# Antibody variants against a plant TSR2 homolog

The target is the pre-rRNA-processing protein TSR2 homolog from Pentapetalae: MESIVKNGHNKVSTTLKKPEVAVSHLREGIALLLSRWNGLQMAVQNEWGGHDSLQKSHQLVLDIFSWFSQSKGTLYAEDLENLLHESLLLSFNTEIEDGSIEEVAEQLMIMHEEYLNRNHYSKGSA

The starting antibody Fv is: VH: QVQLQESGPGLVKPSETLSLTCTVSGFLPYNDEFHWVRQAPGKGLEWLGVILLEGASLYNTPFTSRLTISVDTSKNQFSLKLSSVTAADTAVYYCARGELNSLAHWGQGTLVTVSS VL: EIVLTQSPDFQSVTPKEKVTITCRASQSVRKSLHWYQQKPDQSPKLLIKHASTLQSGIPSRFSGSGSGTDFTLTINSLEAEDAATYYCQQDFLVAFTFGQGTKLEIK

Folding the sequences together gives this model.
Amino acid sequence: MESIVKNGHNKVSTTLKKPEVAVSHLREGIALLLSRWNGLQMAVQNEWGGHDSLQKSHQLVLDIFSWFSQSKGTLYAEDLENLLHESLLLSFNTEIEDGSIEEVAEQLMIMHEEYLNRNHYSKGSA
Amino acid sequence: QVQLQESGPGLVKPSETLSLTCTVSGFLPYNDEFHWVRQAPGKGLEWLGVILLEGASLYNTPFTSRLTISVDTSKNQFSLKLSSVTAADTAVYYCARGELNSLAHWGQGTLVTVSS
Amino acid sequence: EIVLTQSPDFQSVTPKEKVTITCRASQSVRKSLHWYQQKPDQSPKLLIKHASTLQSGIPSRFSGSGSGTDFTLTINSLEAEDAATYYCQQDFLVAFTFGQGTKLEIK
């Protein structure tokens, strides 16, 4: 399934805009942050969410990405913390109390803000 | 012990593509990160990017339009392609393996010179 | 986008001295800061991970401290083989950054 690769010299295409590149980097950044999250990776390695714990961790990436992409208005770190807490509890039967949920939420919020700023900046904003 | 070895041409002409491969010996745990870092002569370390085994990658901002990192798990290799090189891309290129948020394993580095 | 600034850039030191190198982050990285040693013509070598955890095989004269934005690498009783360039590195965000380096030479 190739995304629509527009014609023209080499690849000028409305389907490959700067905003789409920035969105792709956000999703991959989320995956990388979660891959470094000890509590989540212990849950995955020990299959605390069942035999499909790895697949559930991939779904969590998409859930966070959707939360950033579909949310209206101001995004609050506390809401992301609640999403992470509920996901770990419901999907992985894991309750994390070492402060890492708040740390990961902070990292995700900062990364999202940087992607928004880069996307705004590359459209010529100062 | 994990070992990493960079390979590829030591000389690349301006405007061409620099292509390097890192071969990893030993076990590749699921959550390993594979990084490229370079060091221009007499300069400090510059992080280029990272890739996971499942293909998720991220590149340092100045390189996002020129850099591609890829992984081939069947060969235990990951690769760097940097297009449109100039003399400023002359450097020692290191591959490194991240484990639990630190770069504990480094290759020996390979000098790539960009020159006519 | 996290900038790491090391101090000093260069220091000439005498064996047996206590040496202190600092690294300041432009924003909090909590404990996600690591220290590397690089000798001429060699790859970097991990010394300290997560601000203060000594990597296996590293002599106990090396130590690290700090959190947030201010970090210190300390070498208690410097040895001649410690002449090298030292780098701090953060991974609090996915994109890694390195400090500019601190070169130690034996006097």

The site is largely helical. Target Gly29, Leu32 and Leu33 form a nonpolar patch beside Arg36, while a second stretch presents Glu103, Glu106, Gln107 and Ile110. CDR-L3 spans both, and the heavy loops gather around target Leu32, Ser35 and Arg36.

Numbering is sequential along each chain. Antibody residues are labelled heavy or light, and all others belong to the target. Every structure and change in binding here is computed, not measured. Each step is built on and compared with the best design so far, and replacements carry forward only where stated.

## Step 1: heavy L52T, light V94S

Heavy L52T with light V94S scores below the starting design. Heavy Leu52 lies against Leu32 and Ser35, and light Val94 covers the nonpolar patch. The variant cannot be placed reliably, but both replacements add a hydroxyl and remove carbon, probably leaving Leu32 less well covered.

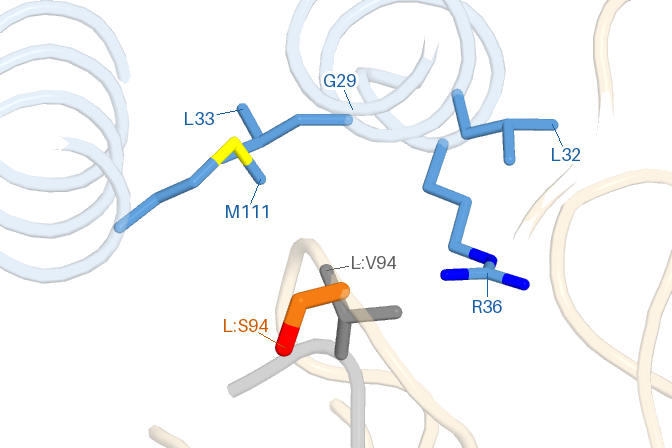
Light V94S near target Gly29, Leu32, Leu33 and Arg36, with the old side chain gray, the new one orange and target residues blue. Throughout, dashed lines are the polar contacts of just the one model drawn; the text counts only contacts that most of the models share.

## Step 2: heavy H35N, light F92R

Combining heavy H35N and light F92R is predicted to be harmful. Heavy His35 only grazes Arg36, whereas light Phe92 rests on Glu103 and Gln107. Arginine might seem suited to that acidic neighbourhood, yet no dependable pose emerges, and the two effects cannot be separated.

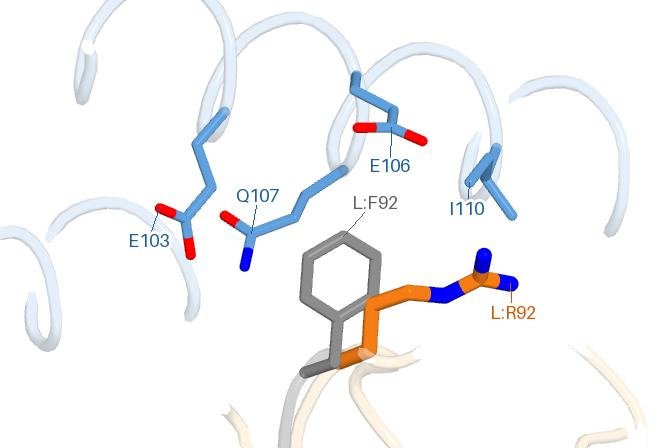
Light F92R, overlaid on the earlier pose, with target Glu103, Glu106 and Gln107.

## Step 3: light F92W

The light F92W variant is expected to be a weaker binder. Besides its ring packing, light Phe92 hydrogen-bonds to Gln107 through its backbone. Tryptophan leaves the placement uncertain, suggesting that aromatic character alone is not enough.

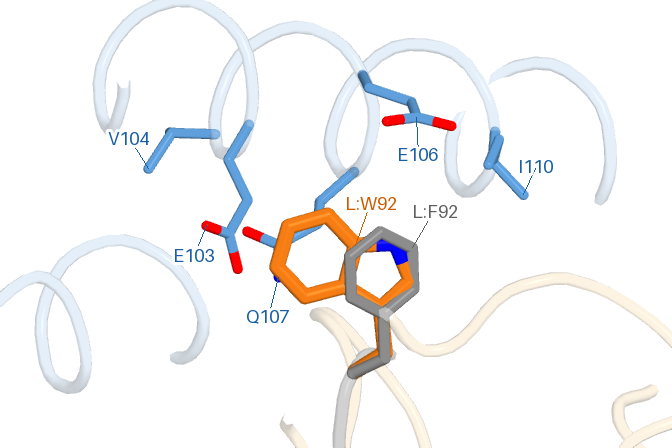
Light F92W, overlaid on the earlier pose, with target Glu103, Gln107 and Ile110.

## Step 4: light D91W

Light D91W is predicted to be deleterious. Light Asp91, in CDR-L3, has only marginal contact with Arg36, and the variant has no trustworthy pose. Added bulk or the loss of negative charge near the arginine could be responsible.

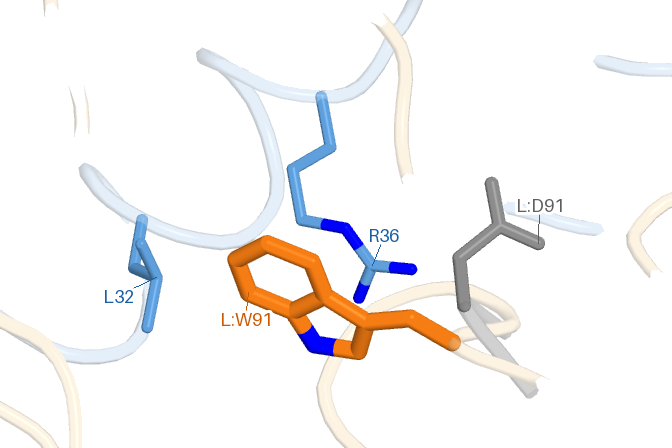
Light D91W with target Leu32 and Arg36.

## Step 5: heavy D32A, heavy Y59V

With heavy D32A and Y59V, the modelled interface improves, and both carry forward. Neither original residue holds a steady target contact. Afterwards, heavy Ala32 still has none and heavy Val59 merely brushes His25. However, heavy Asn31 gains a hydrogen bond to the Ser35 backbone, so the benefit may come indirectly from how CDR-H1 settles.

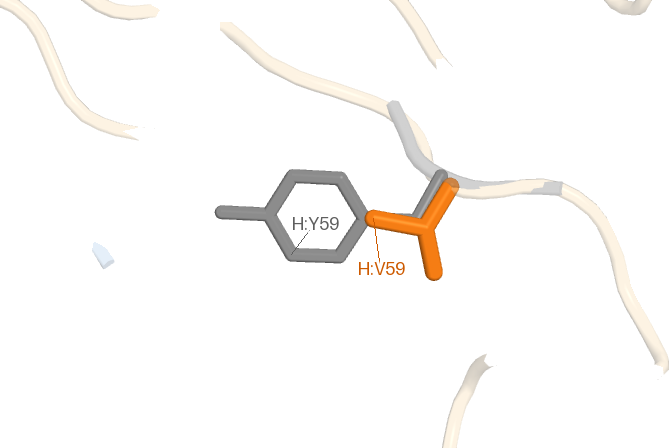
Heavy Y59V, with no target residue near enough to draw.

## Step 6: heavy N101Q, light V94N

Heavy N101Q plus light V94N scores below the best design so far. Heavy Asn101, in CDR-H3, leans on Arg36, and light Val94 meets the nonpolar patch. The new contacts are uncertain, but an amide would find few hydrogen-bond partners among leucine side chains.

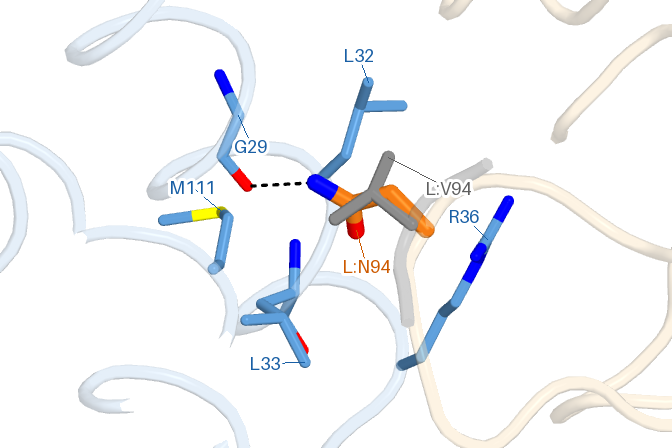
Light V94N with target Gly29, Leu32, Leu33 and Arg36.

## Step 7: heavy L58A

Heavy L58A is predicted to be helpful and is kept. In CDR-H2, the leucine lies against His25, while alanine just reaches Leu32. Hydrogen bonds from heavy Thr61 to Arg118 and from the light Glu1 backbone to Glu114 also disappear. These losses do not explain the gain.

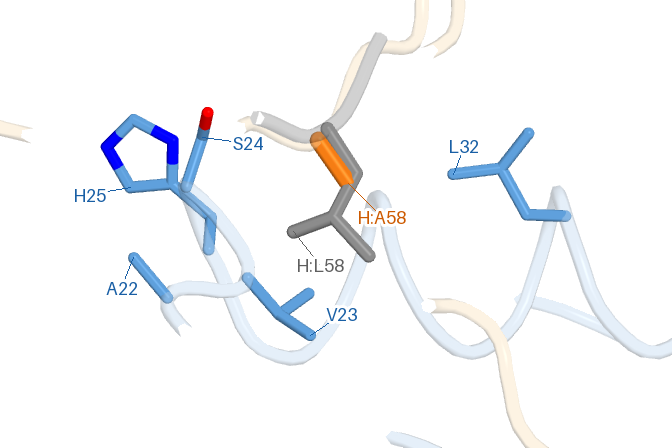
Heavy L58A with target His25 and Leu32.

## Step 8: light F92H, light A95V

Light F92H and A95V make the modelled interface deteriorate sharply. Histidine retains the backbone bond to Gln107 but loses phenylalanine's packing against Glu103, Glu106 and Gln107. Light Val95 skims Arg36, where alanine had no steady contact.

The pose also shifts: light Arg30 moves its salt bridge from Glu106 to Glu103, and light Leu93 leaves Ile110 for Gln107. The smaller, more polar ring may anchor the loop poorly, though either replacement could drive the shift.

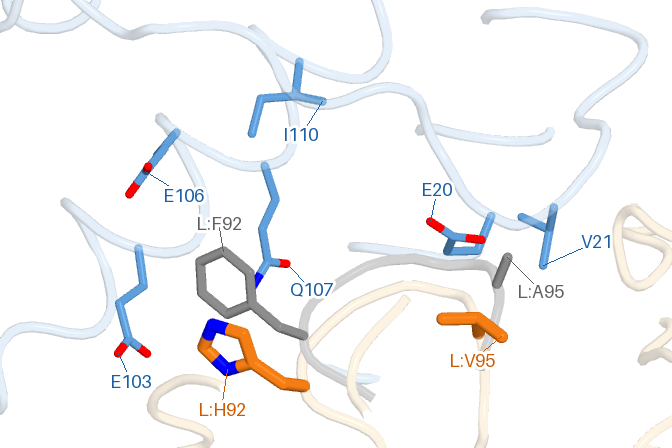
Light F92H and A95V with target Glu103, Glu106, Gln107 and Ile110.

## Step 9: heavy N31E, light L93I

The design with heavy N31E and light L93I is expected to be a much weaker binder. Heavy Asn31 bonds to the Ser35 backbone, while light Leu93 touches Ile110 and bonds to Arg36 through its own backbone. No reliable pose remains. Glutamate lacks asparagine's side-chain donor and isoleucine branches closer to the backbone, and either could disturb these contacts.

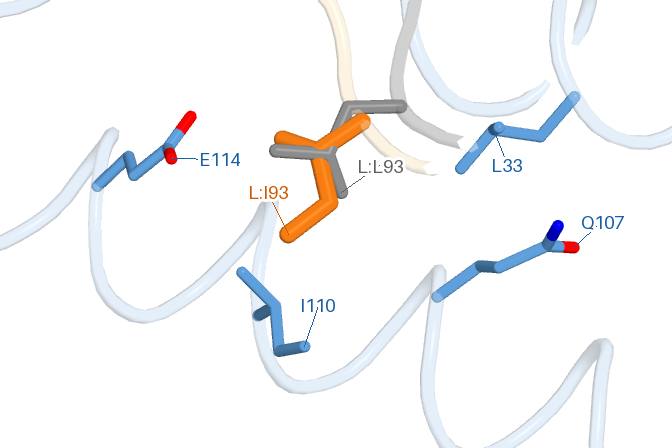
Light L93I, overlaid on the earlier pose, with target Leu33, Gln107 and Ile110.

## Step 10: light V94E

Light V94E is predicted to be strongly deleterious. Valine fits against Gly29, Leu32 and Leu33, with its backbone bonded to Arg36. The glutamate variant has no convincing placement, probably because burying a charge on this patch is costly, even with an arginine nearby.

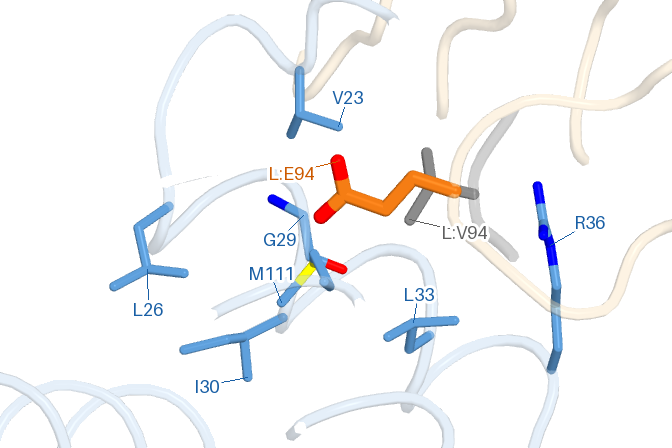
Light V94E, overlaid on the earlier pose, with target Gly29, Leu33 and Arg36.

## Step 11: light A95Y

Light A95Y is predicted to be neutral and is not kept. Alanine makes no lasting contact, whereas tyrosine reaches Arg118 with both packing and a hydrogen bond. Meanwhile, light Val94 loses its backbone bond to Arg36, so gain and loss may cancel.

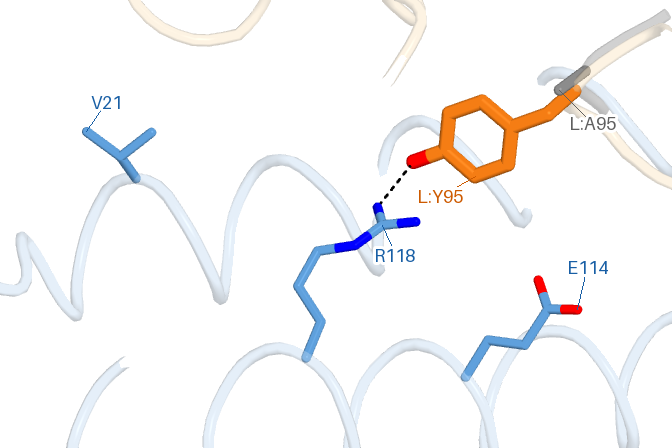
Light A95Y with target Val21, Glu114 and Arg118.

## Step 12: light V94N

On its own, light V94N scores far below the best design so far. Valine's fit on the nonpolar patch gives way to an undetermined pose. Asparagine is uncharged and similar in size, so polarity or lost branching seems sufficient to do harm.

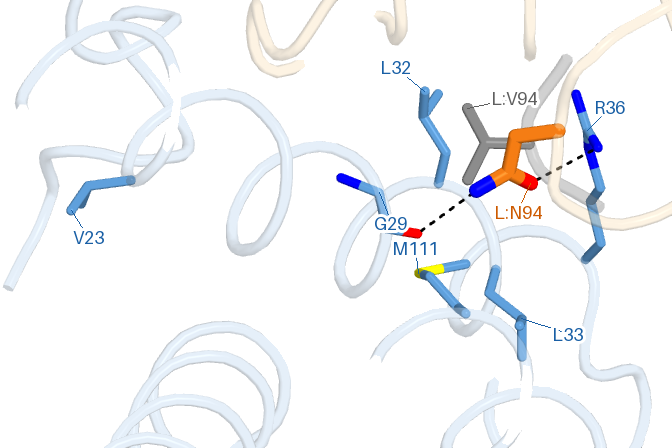
Light V94N with target Gly29, Leu32, Leu33 and Met111.

## Step 13: heavy G98A, light F96L

Heavy G98A with light F96L is predicted to be beneficial, and both are kept. Heavy position 98 has no steady target contact before or after, and light Leu96 touches Arg36 less than phenylalanine did. The light Asp91 backbone gains a hydrogen bond to Arg36, while heavy Glu33 loses one to Ser35. Leucine may give the arginine room, or alanine may stiffen CDR-H3.

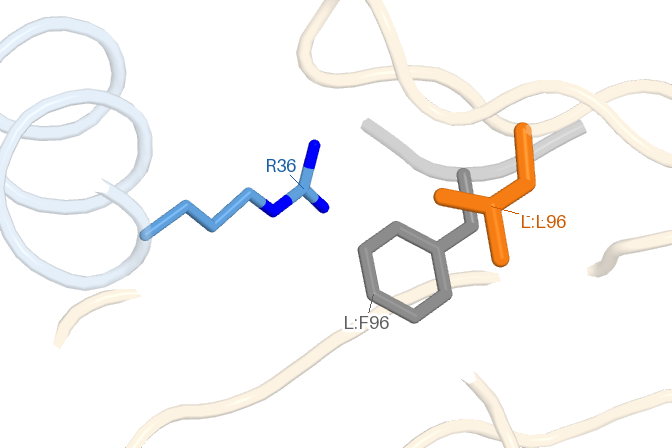
Light F96L with target Arg36.

## Step 14: heavy N101Q, light V94D

Heavy N101Q and light V94D together are predicted to be very harmful. Heavy Asn101 by now both rests on Arg36 and bonds to its backbone, a geometry the longer glutamine may miss. The variant's pose is unresolved, but aspartate in place of light Val94 plausibly suits the leucine patch as poorly as glutamate does.

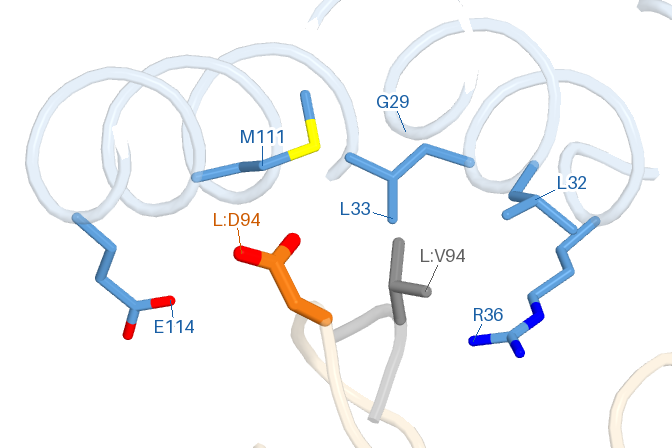
Light V94D, overlaid on the earlier pose, with target Gly29, Leu32, Leu33 and Arg36.

## Step 15: heavy Y30R, light L93I

With heavy Y30R and light L93I, the modelled interface deteriorates. Heavy Tyr30, in CDR-H1, hydrogen-bonds to Gln41 and lies against Val44 and Leu54, but arginine keeps only Leu54. Light Ile93 preserves the backbone bond to Arg36 yet loses Ile110, which light Phe92 picks up. Both replacements shed nonpolar contact, so both may contribute.

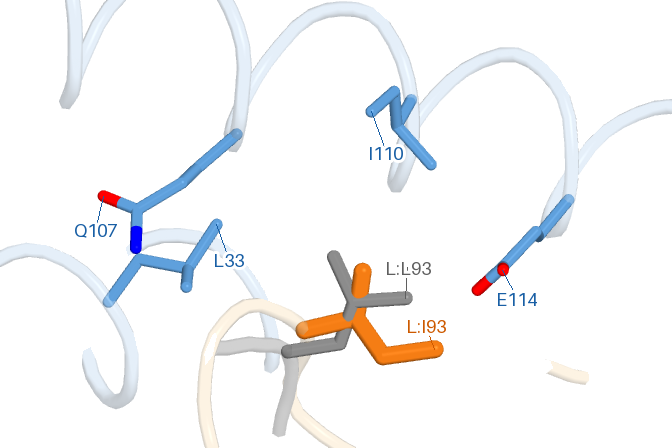
Light L93I with target Leu33, Gln107 and Ile110.

## Step 16: light F92W, light V94P

Light F92W plus V94P is expected to give a far weaker binder. Tryptophan keeps phenylalanine's contacts with Glu106 and Gln107 and adds Glu103. Proline still meets Leu32 and Leu33 and reaches Met111, but loses Gly29 and the backbone bond to Arg36. Its constrained backbone may distort the loop, although tryptophan is also unfavorable alone in step 3.

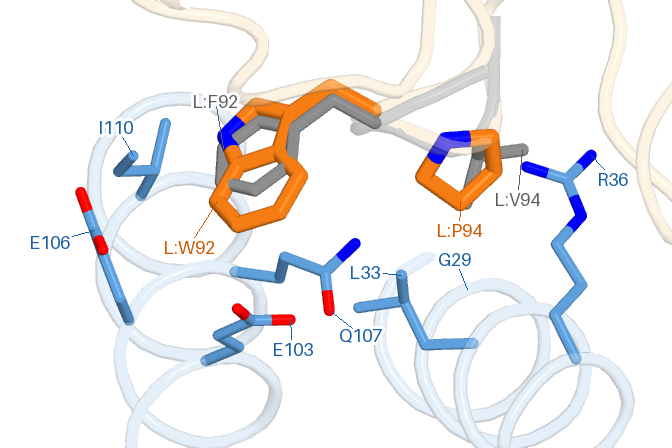
Light F92W and V94P with target Gly29, Leu33, Arg36, Glu103 and Gln107.

## Step 17: heavy E33V, heavy G55V

Heavy E33V with G55V scores level with the best design so far and is not kept. Heavy Glu33 forms a salt bridge with Arg36, whereas valine only grazes Ser35. Heavy Val55 brushes Glu28 and Ala31, where glycine had no steady contact.

The pose shifts, breaking hydrogen bonds from heavy Glu54 to His58 and heavy Asn101 to Arg36. New packing, including heavy Ala56 on Leu32 and heavy Leu100 on Asn38, may compensate.

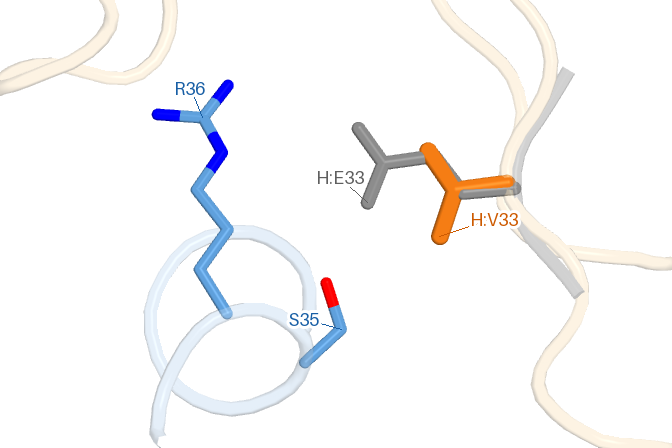
Heavy E33V with target Ser35 and Arg36.

## The final design

The best design overall comes from step 13 and carries heavy D32A, L58A, Y59V and G98A with light F96L: VH: QVQLQESGPGLVKPSETLSLTCTVSGFLPYNAEFHWVRQAPGKGLEWLGVILLEGASAVNTPFTSRLTISVDTSKNQFSLKLSSVTAADTAVYYCARAELNSLAHWGQGTLVTVSS VL: EIVLTQSPDFQSVTPKEKVTITCRASQSVRKSLHWYQQKPDQSPKLLIKHASTLQSGIPSRFSGSGSGTDFTLTINSLEAEDAATYYCQQDFLVALTFGQGTKLEIK

It scores far above the start, and its interface is predicted with moderate confidence.

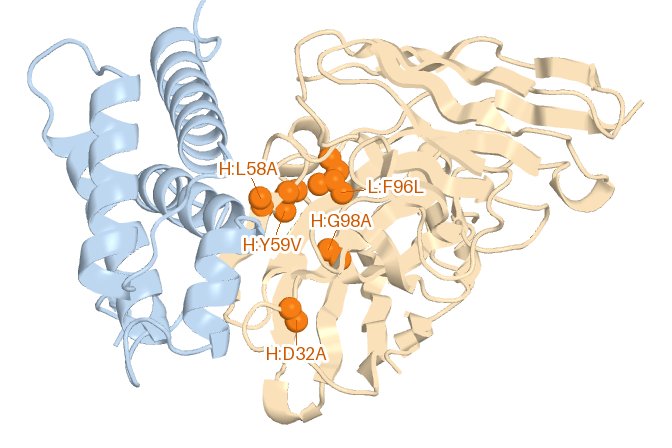
The final complex, with the target pale blue, the antibody pale orange and side chains that differ from the start as orange spheres.

## What this target wants

The predictions favor a hydrophobic CDR-L3: phenylalanine at light 92 against Glu106 and Gln107, leucine at light 93 on Ile110, and compact valine at light 94 on Gly29, Leu32 and Leu33. Heavy Val50 and Leu52 add nonpolar cover for Leu32. At the edges, heavy Tyr30 supplies a ring and a hydrogen bond, and light Arg30 pairs with Glu106.

Target Arg36 is the polar hub, held by the backbone of light 91, 93 and 94 and by heavy Asn101 and Glu33, although that salt bridge appears replaceable in a shifted pose. The predicted gains come from small or aliphatic residues around these core contacts, mostly introduced in pairs.

The models argue against polar or charged residues at light 94, tryptophan at light 91 or 92, and, less certainly because they appear only in pairs, isoleucine at light 93 and proline at light 94.